# Side-chain changes in a nanobody designed against a bacterial dioxygenase

The target is bacterial 2-amino-1-hydroxyethylphosphonate dioxygenase (glycine-forming).

Target sequence: MPTPAQIIDSTFALYAHHGSDDYIGEAITQLEHMSQAAQLAMAEGFDDEVVLAAFFHDIGHLCGGDASMGGYGVVSHERIGAEYLRRCGFGERMARLVQYHVEAKRYLTLRQAGYYQRLSEASRRTLEYQGGVMSEAEADAFERDPLFEVSLRMREWDERAKEVGVPVVDLDGLKQRALALL

Starting nanobody, numbered sequentially along the chain: QVQLVESGGGVVQPGRSLRLSCAASGSISNIILLGWYRQAPGKQRELVASIITDVDFINYADSVKGRFTISRDNSKNTMYLQMNSLKPEDTAVYYCYALSVEYLSGGSYTVSEYWGQGTQVTVSS

In silico complex, binder last:
Amino acid sequence: MPTPAQIIDSTFALYAHHGSDDYIGEAITQLEHMSQAAQLAMAEGFDDEVVLAAFFHDIGHLCGGDASMGGYGVVSHERIGAEYLRRCGFGERMARLVQYHVEAKRYLTLRQAGYYQRLSEASRRTLEYQGGVMSEAEADAFERDPLFEVSLRMREWDERAKEVGVPVVDLDGLKQRALALL
Amino acid sequence: QVQLVESGGGVVQPGRSLRLSCAASGSISNIILLGWYRQAPGKQRELVASIITDVDFINYADSVKGRFTISRDNSKNTMYLQMNSLKPEDTAVYYCYALSVEYLSGGSYTVSEYWGQGTQVTVSS
Repeated sequence: MPTPAQIIDSTFALYAHHGSDDYIGEAITQLEHMSQAAQLAMAEGFDDEVVLAAFFHDIGHLCGGDASMGGYGVVSHERIGAEYLRRCGFGERMARLVQYHVEAKRYLTLRQAGYYQRLSEASRRTLEYQGGVMSEAEADAFERDPLFEVSLRMREWDERAKEVGVPVVDLDGLKQRALALL
Repeated sequence: QVQLVESGGGVVQPGRSLRLSCAASGSISNIILLGWYRQAPGKQRELVASIITDVDFINYADSVKGRFTISRDNSKNTMYLQMNSLKPEDTAVYYCYALSVEYLSGGSYTVSEYWGQGTQVTVSS
């Protein structure tokens, strides 16, 4: 049976190998994108579970996947990432926050005027593969989810985490935070 | 140098099965990901199935879910791909893949990729 330390080391080794790959449709790497999301969560004062959910939010692209959304990443990466994190032993709050970052996009395209037009081309193109604009019934259910508000914050960080030239977060520090949650 | 070797490819009729095997020529320590990839003529290489080994997390391409099964036998250092209900669109060269890590003192590590040479699978009437 692998130890928590071994699981964390292997998970972060996936980032070292695949994280230098270009973030699909953007000028930054996948590691840079996920690092910036974690930094934004930290800057807003969220707990480690939310910070690591922000860091891991796109980890499904690193689980051996290839481009399958017309060159825009792995279909269902949010679901794949959430399941991988559950398998690692992380809690449901983290897994659901990772899964819901796509649901938050679908929600905002329904409920926020102008949101669709403000999406990057990559985010707009992937929406079609991800189930499209949320239905009214889906949106009503999502609004009642206890994680609704944090999921909207997660989506905001995902949208903003595209800055060129921002240094990658202290990965050893994140490893220690992740290890403490197992 | 350690090499991965595929076997089990061939020509089969639609609806039939094949089982691919992948063996290493020597030891590969600390494998963190195992996988099968395929490449059809004129197409990009694509994932078929993968295992993240520490937690046995298995991922399949949507096109093969329910038909293909990845497995491994650690005692034989061998990975398998059971391919059932084969379709003409499964025609491709199939490659096995391993990603390993070696942890160094001071918390750093080296990552190594291993690819097989490929085995042809042809599904035609």

All structures and binding outcomes here are predictions from a modelled interface, not measurements.

## 1. Asp54→Val and Phe57→Leu

With Asp54→Val and Phe57→Leu in CDR2, predicted binding is essentially unchanged. Val54 gives up a hydrogen bond to target Ser10 but adds packing against Ser10 and Ile7. Leu57 keeps target Tyr84 and reaches Arg87, while losing Cys63, Ile80 and Glu83. Gains and losses may cancel, and the starting design remains the current lead.

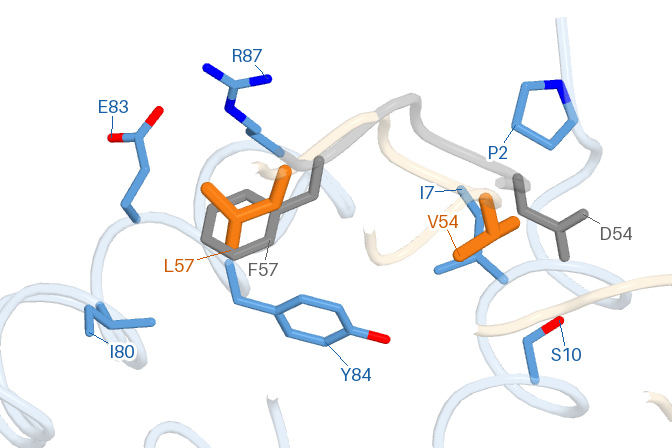
Phe57→Leu and Asp54→Val near target Ile7, Ser10, Tyr84 and Arg87, with old side chains gray, new ones orange and target residues blue. Here and below, any dashes link polar atoms that lie close in one sampled model; some don't hold up in repeat predictions, and the text doesn't count them.

## 2. Glu102→Thr

The candidate carrying Glu102→Thr in CDR3 ranks about level with the current lead. Neither side chain makes a lasting contact with the target, which probably explains the indifference. The change is not kept.

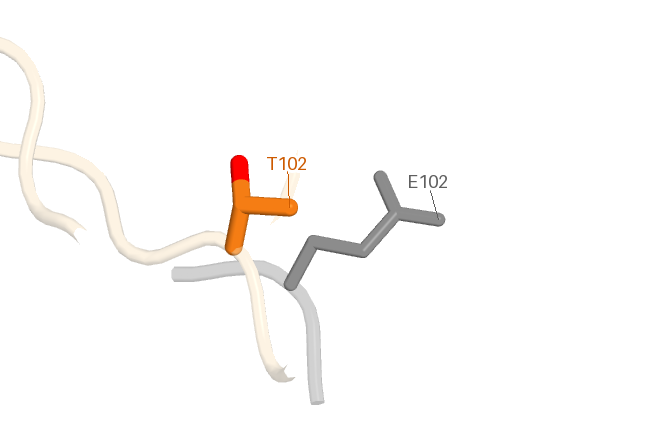
Glu102→Thr, with no target residue near enough to be drawn.

## 3. Val55→Asp and Glu113→Tyr

Combining Val55→Asp in CDR2 with Glu113→Tyr in CDR3 ranks worse, and no reliable binding pose emerges. In the current lead, Val55 rests against target Ile7, Tyr84 and Arg87, while Glu113 hydrogen-bonds to target His17. Placing a charge on a largely nonpolar patch or disrupting the histidine bond could each be responsible. Both changes are dropped.

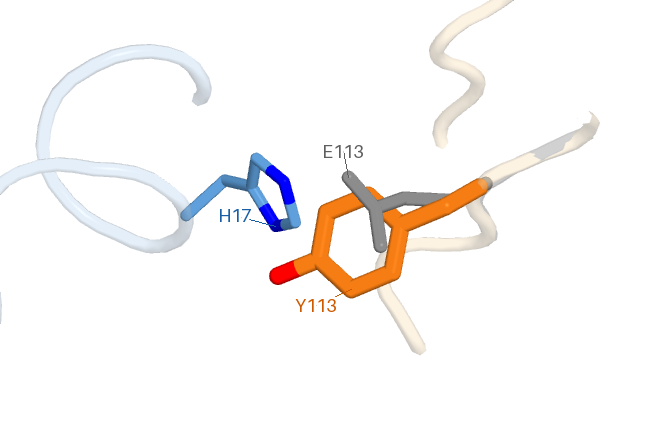
Glu113→Tyr beside target His17, with the variant laid onto the earlier design's pose.

## 4. Ile52→Leu and Val111→Thr

The modelled interface improves with Ile52→Leu in CDR2 and Val111→Thr in CDR3. Leu52 retains packing against target Cys63 and Tyr84 and extends it to Leu14. Thr111, similar in shape to valine, stays against target His17 and adds a hydrogen bond to it. Either refinement could account for the gain, and the pair enters the current lead.

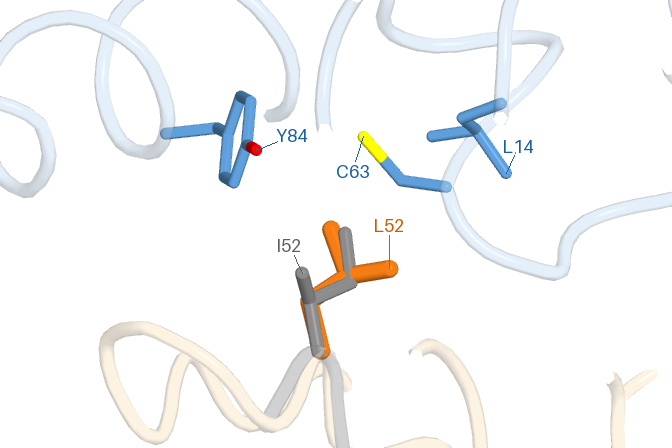
Ile52→Leu among target Leu14, Cys63 and Tyr84.

## 5. Val55→Tyr

Val55→Tyr produces a large predicted loss and leaves the nanobody without a dependable pose. Valine fits against target Ile7, Tyr84 and Arg87, and that space probably cannot take a bulky aromatic ring. Val55 stays.

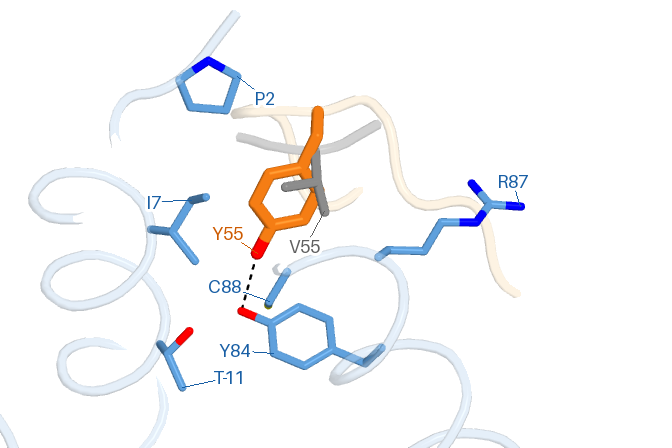
Val55→Tyr near target Ile7, Tyr84, Arg87 and Cys88.

## 6. Leu52→Arg

With Leu52→Arg, the candidate ranks far lower, and its placement on the target is uncertain. Target Leu14, Cys63 and Tyr84 give leucine hydrophobic surroundings, which likely suit neither the length nor the charge of arginine. The current lead keeps Leu52.

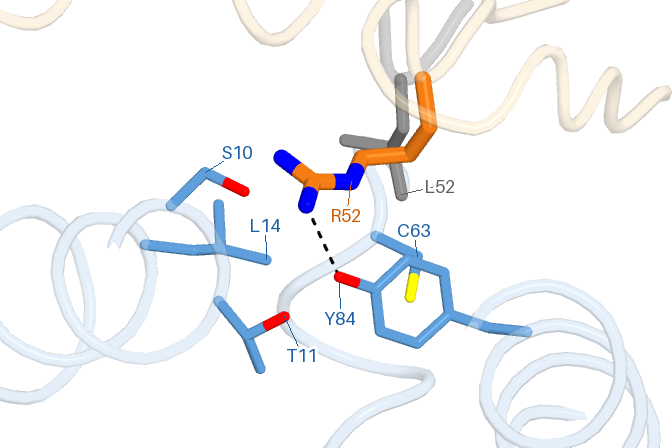
Leu52→Arg near target Leu14, Cys63 and Tyr84.

## 7. Val101→Ala

Val101→Ala in CDR3 yields a predicted gain and is carried forward. Valine packs against target Ala13, whereas alanine only grazes it. Elsewhere, binder Tyr103 and the Gly107 backbone form hydrogen bonds to target Asp172, and binder Tyr109 forms one to Asp9. Binder Ser50 and Asp54 lose their bonds to target Cys63 and Ser10, respectively. The smaller side chain may let CDR3 settle differently, so the benefit appears indirect.

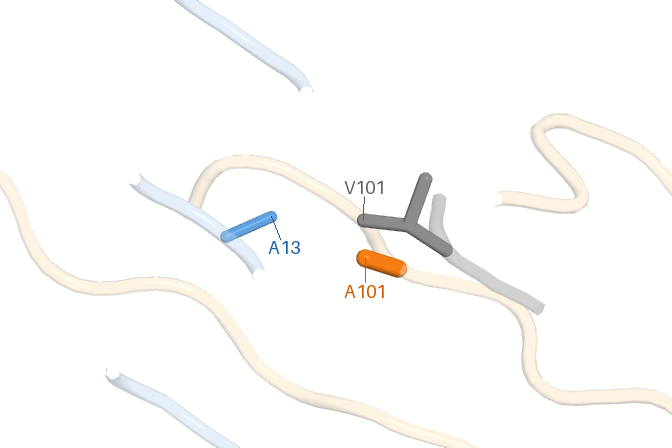
Val101→Ala beside target Ala13.

## 8. Leu52→Thr and Gly107→Ser

The modelled interface deteriorates sharply under Leu52→Thr and Gly107→Ser. Thr52 holds on to target Tyr84 but no longer reaches Leu14 or Cys63. In CDR3, Ser107 keeps the backbone bond to target Asp172 and adds contact with Leu171, while binder Tyr103 loses its bond to Asp172. Reduced hydrophobic packing at position 52 is a plausible cause, though it is not isolated. Neither change is kept.

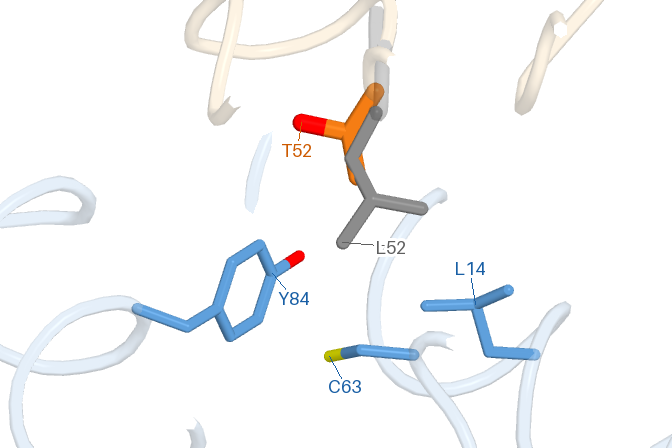
Leu52→Thr with target Leu14, Cys63 and Tyr84.

## 9. Asp54→Gln and Asp56→Tyr

Predicted binding is improved by Asp54→Gln together with Asp56→Tyr in CDR2. Gln54 still lies against target Ser10 but gives up the packing and hydrogen bond that aspartate makes with Tyr84 in the current lead. Tyr56 bonds through its backbone to target Arg87, which Asp56 only brushes. These contacts do not clearly explain the gain, although shedding negative charge may help. Both changes join the current lead.

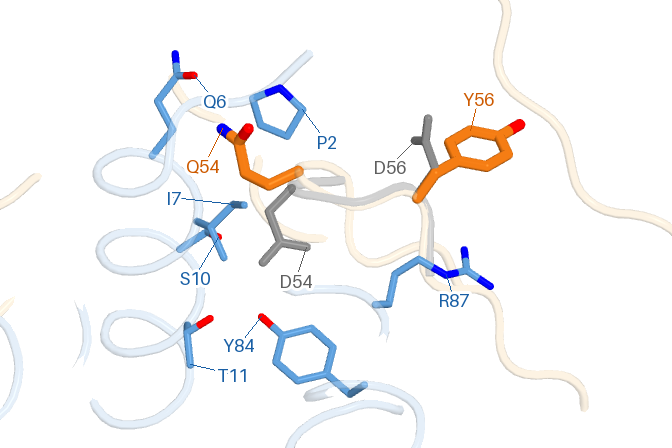
Asp54→Gln and Asp56→Tyr near target Ser10, Tyr84 and Arg87.

## 10. Phe57→Met

Phe57→Met ranks lower and is set aside. Methionine touches the same target residues as phenylalanine: Ile80, Glu83, Tyr84 and Arg87. However, binder Leu52 loses target Leu14, and binder Val55 loses Ile7. The rigid ring may support the surrounding CDR2 packing better than a flexible chain does.

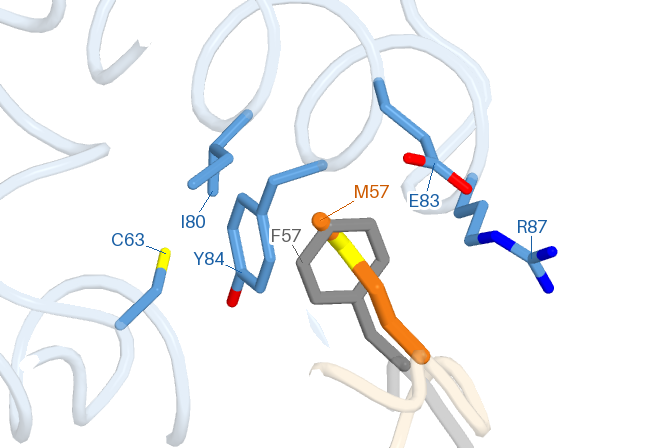
Phe57→Met against target Ile80, Glu83, Tyr84 and Arg87.

## 11. Ile32→Val

Ile32→Val in CDR1 leaves predicted binding about the same. The shorter side chain keeps target Ser10 and loses Ala13, while binder Tyr37 gains a hydrogen bond to the target's Gly64 backbone and binder Tyr109 reaches Ala16. The lost contact appears minor or compensated, and Ile32 is retained.

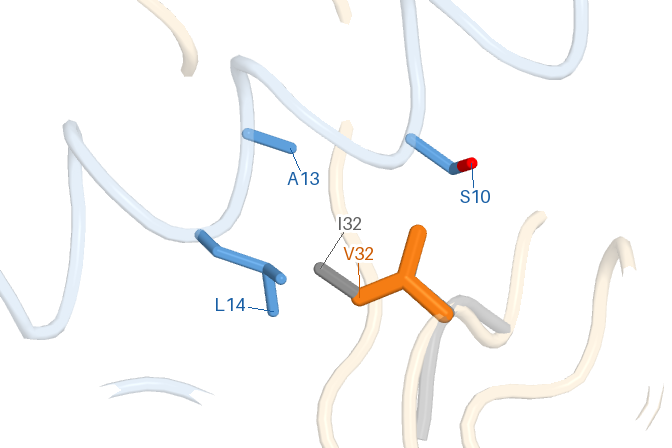
Ile32→Val near target Ser10, Ala13 and Leu14.

## 12. Leu52→Asn and Tyr103→Phe

A large predicted loss follows Leu52→Asn and Tyr103→Phe. Like threonine, polar Asn52 contacts target Tyr84 without reaching Leu14 or Cys63. Phe103 lacks the hydroxyl that bonds to target Asp172 and instead lies against Asp9, Ser10 and Ala13. Binder Gly107 and Tyr109 also lose hydrogen bonds to target Asp172 and Asp9, respectively. Both loops are disturbed, so the cause cannot be assigned to one change, and neither is adopted.

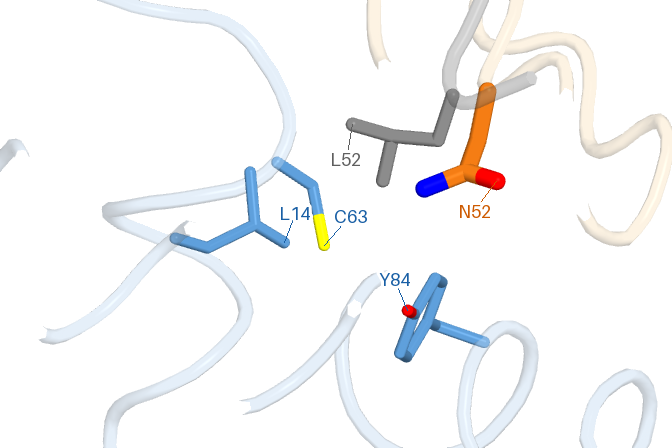
Leu52→Asn with target Leu14, Cys63 and Tyr84.

## 13. Val55→Arg and Tyr109→Asn

The candidate with Val55→Arg and Tyr109→Asn ranks far worse and has no trustworthy pose. In the current lead, Val55 packs among target Ile7, Tyr84, Arg87 and Cys88. Tyr109 covers target Asp9, Phe12 and Ala13 and hydrogen-bonds to Asp9 and Lys175. Arginine probably crowds the first site and brings like charge near Arg87, while asparagine is likely too short to span the second. Both changes are discarded.

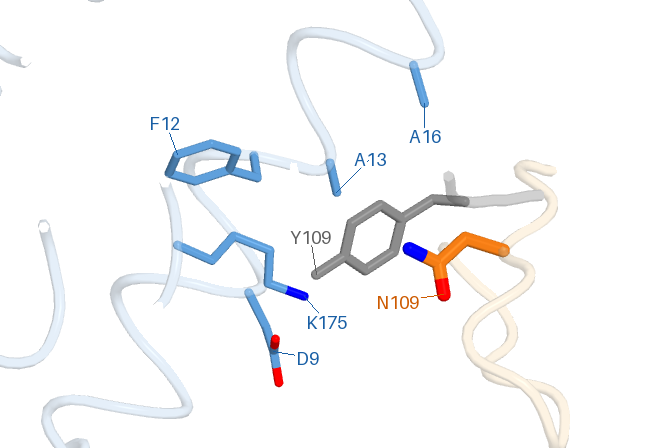
Tyr109→Asn near target Asp9, Phe12, Ala13 and Lys175, with the variant laid onto the earlier design's pose.

## 14. Leu52→Phe and Val55→Leu

With Leu52→Phe and Val55→Leu, predicted binding is greatly reduced. Both larger side chains keep the same packing partners, but position 55 loses its backbone hydrogen bond to target Arg87, and binder Ile32 loses target Ser10. Extra bulk at one or both positions may strain the fit, suggesting that hydrophobicity alone is insufficient. The current lead stands.

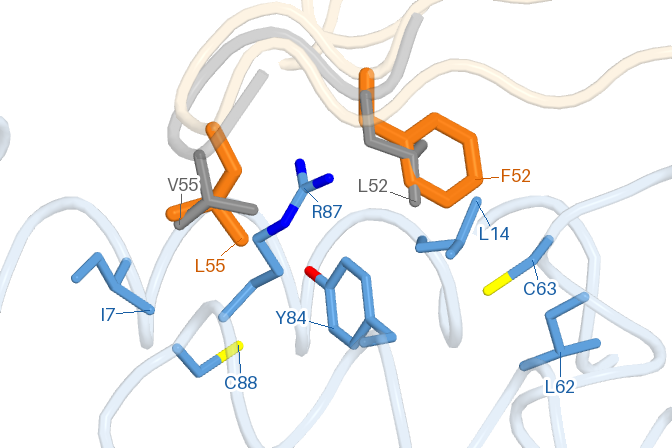
Val55→Leu and Leu52→Phe near target Ile7, Leu14, Cys63, Tyr84 and Arg87.

## 15. Tyr103→Lys

Tyr103→Lys in CDR3 ranks higher and becomes the current lead. Tyrosine's hydrogen bond to target Asp172 gives way to packing and a salt bridge with Asp9. The backbone of binder Gly107 switches from target Asp172 to Lys175, and binder Tyr109 adds contact with Ala16. The new charge pair plausibly outweighs repulsion from nearby target Lys175.

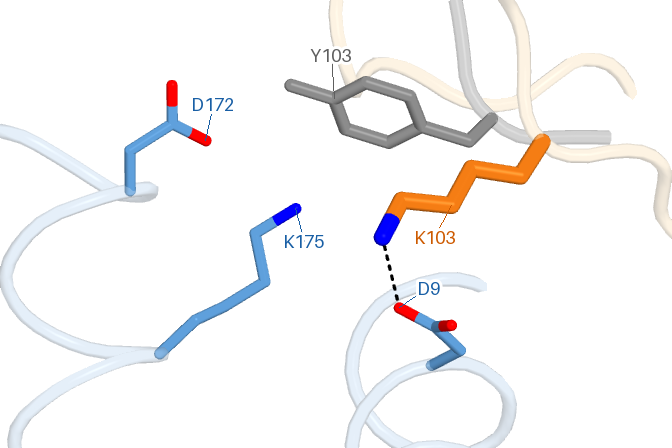
Tyr103→Lys among target Asp9, Asp172 and Lys175.

## 16. Phe57→Trp and Tyr109→Lys

Under Phe57→Trp and Tyr109→Lys, the modelled interface deteriorates severely, with no well-defined pose. Tryptophan may be too large for phenylalanine's place against target Ile80, Glu83, Tyr84 and Arg87. Lysine lacks the ring that Tyr109 lays across target Phe12, Ala13 and Ala16, and it may repel target Lys175. The effects cannot be separated, and both changes are dropped.

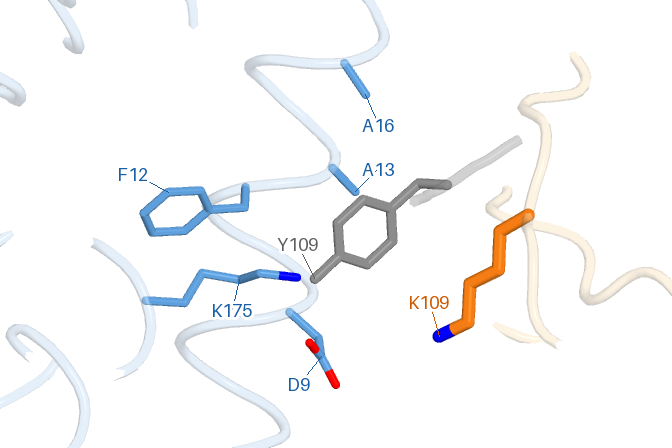
Tyr109→Lys near target Asp9, Phe12, Ala16 and Lys175, with the variant laid onto the earlier design's pose.

## 17. Tyr56→Asp

Reversing an earlier change with Tyr56→Asp has no appreciable effect on predicted binding. Both residues make only glancing contact with target Arg87. This suggests that the gain in candidate 9 owes more to Gln54, although the background now differs. Tyr56 remains.

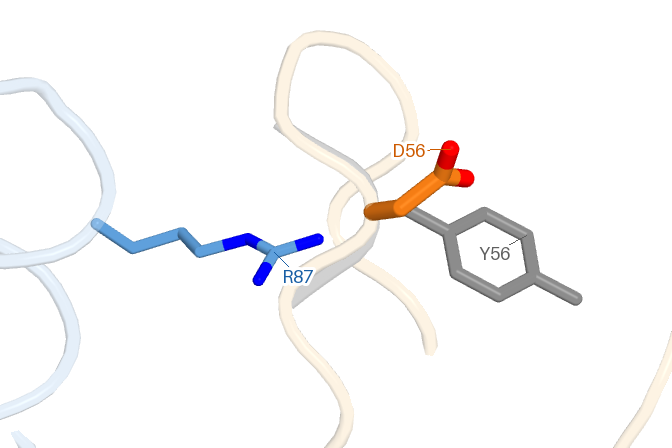
Tyr56→Asp beside target Arg87.

## Final design

Candidate 15 is the best overall, ranking far above the start with a confidently predicted interface. It carries Ile52→Leu, Asp54→Gln, Asp56→Tyr, Val101→Ala, Tyr103→Lys and Val111→Thr.

Final sequence: QVQLVESGGGVVQPGRSLRLSCAASGSISNIILLGWYRQAPGKQRELVASILTQVYFINYADSVKGRFTISRDNSKNTMYLQMNSLKPEDTAVYYCYALSAEKLSGGSYTTSEYWGQGTQVTVSS

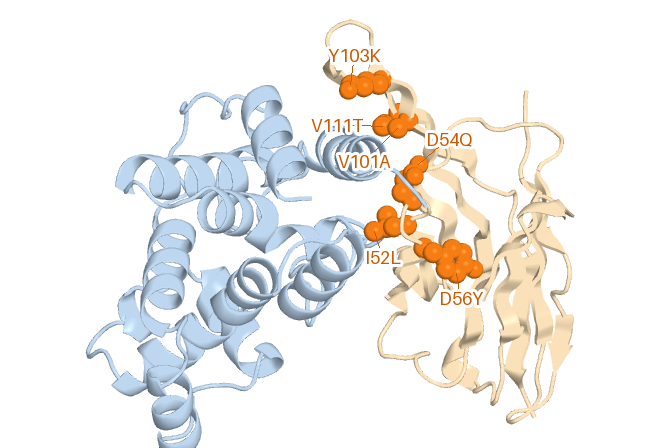
The final complex, with the target pale blue, the binder pale orange and side chains that differ from the start as orange spheres.

## What the predictions favor

In CDR2, the predictions favor closely fitting hydrophobic side chains around target Tyr84: leucine at 52 reaching Leu14 and Cys63, valine at 55 against Ile7 and Cys88, and phenylalanine at 57 against Ile80. Glutamine at 54 appears preferable to aspartate.

In CDR3, they favor a small residue at 101, lysine at 103 paired with target Asp9, and tyrosine at 109 combining ring packing with hydrogen bonds to target Asp9 and Lys175. Polar Thr111 and Glu113 both bond to target His17. Binder positions 32, 56 and 102 tolerate the changes tried.

The main changes to avoid are charged, polar or bulkier residues at 52 and 55, methionine at 57, and loss of the ring at 109. Arg52, Tyr55 and Met57 each rank worse on their own, whereas the other cautions rest on paired changes and are less certain.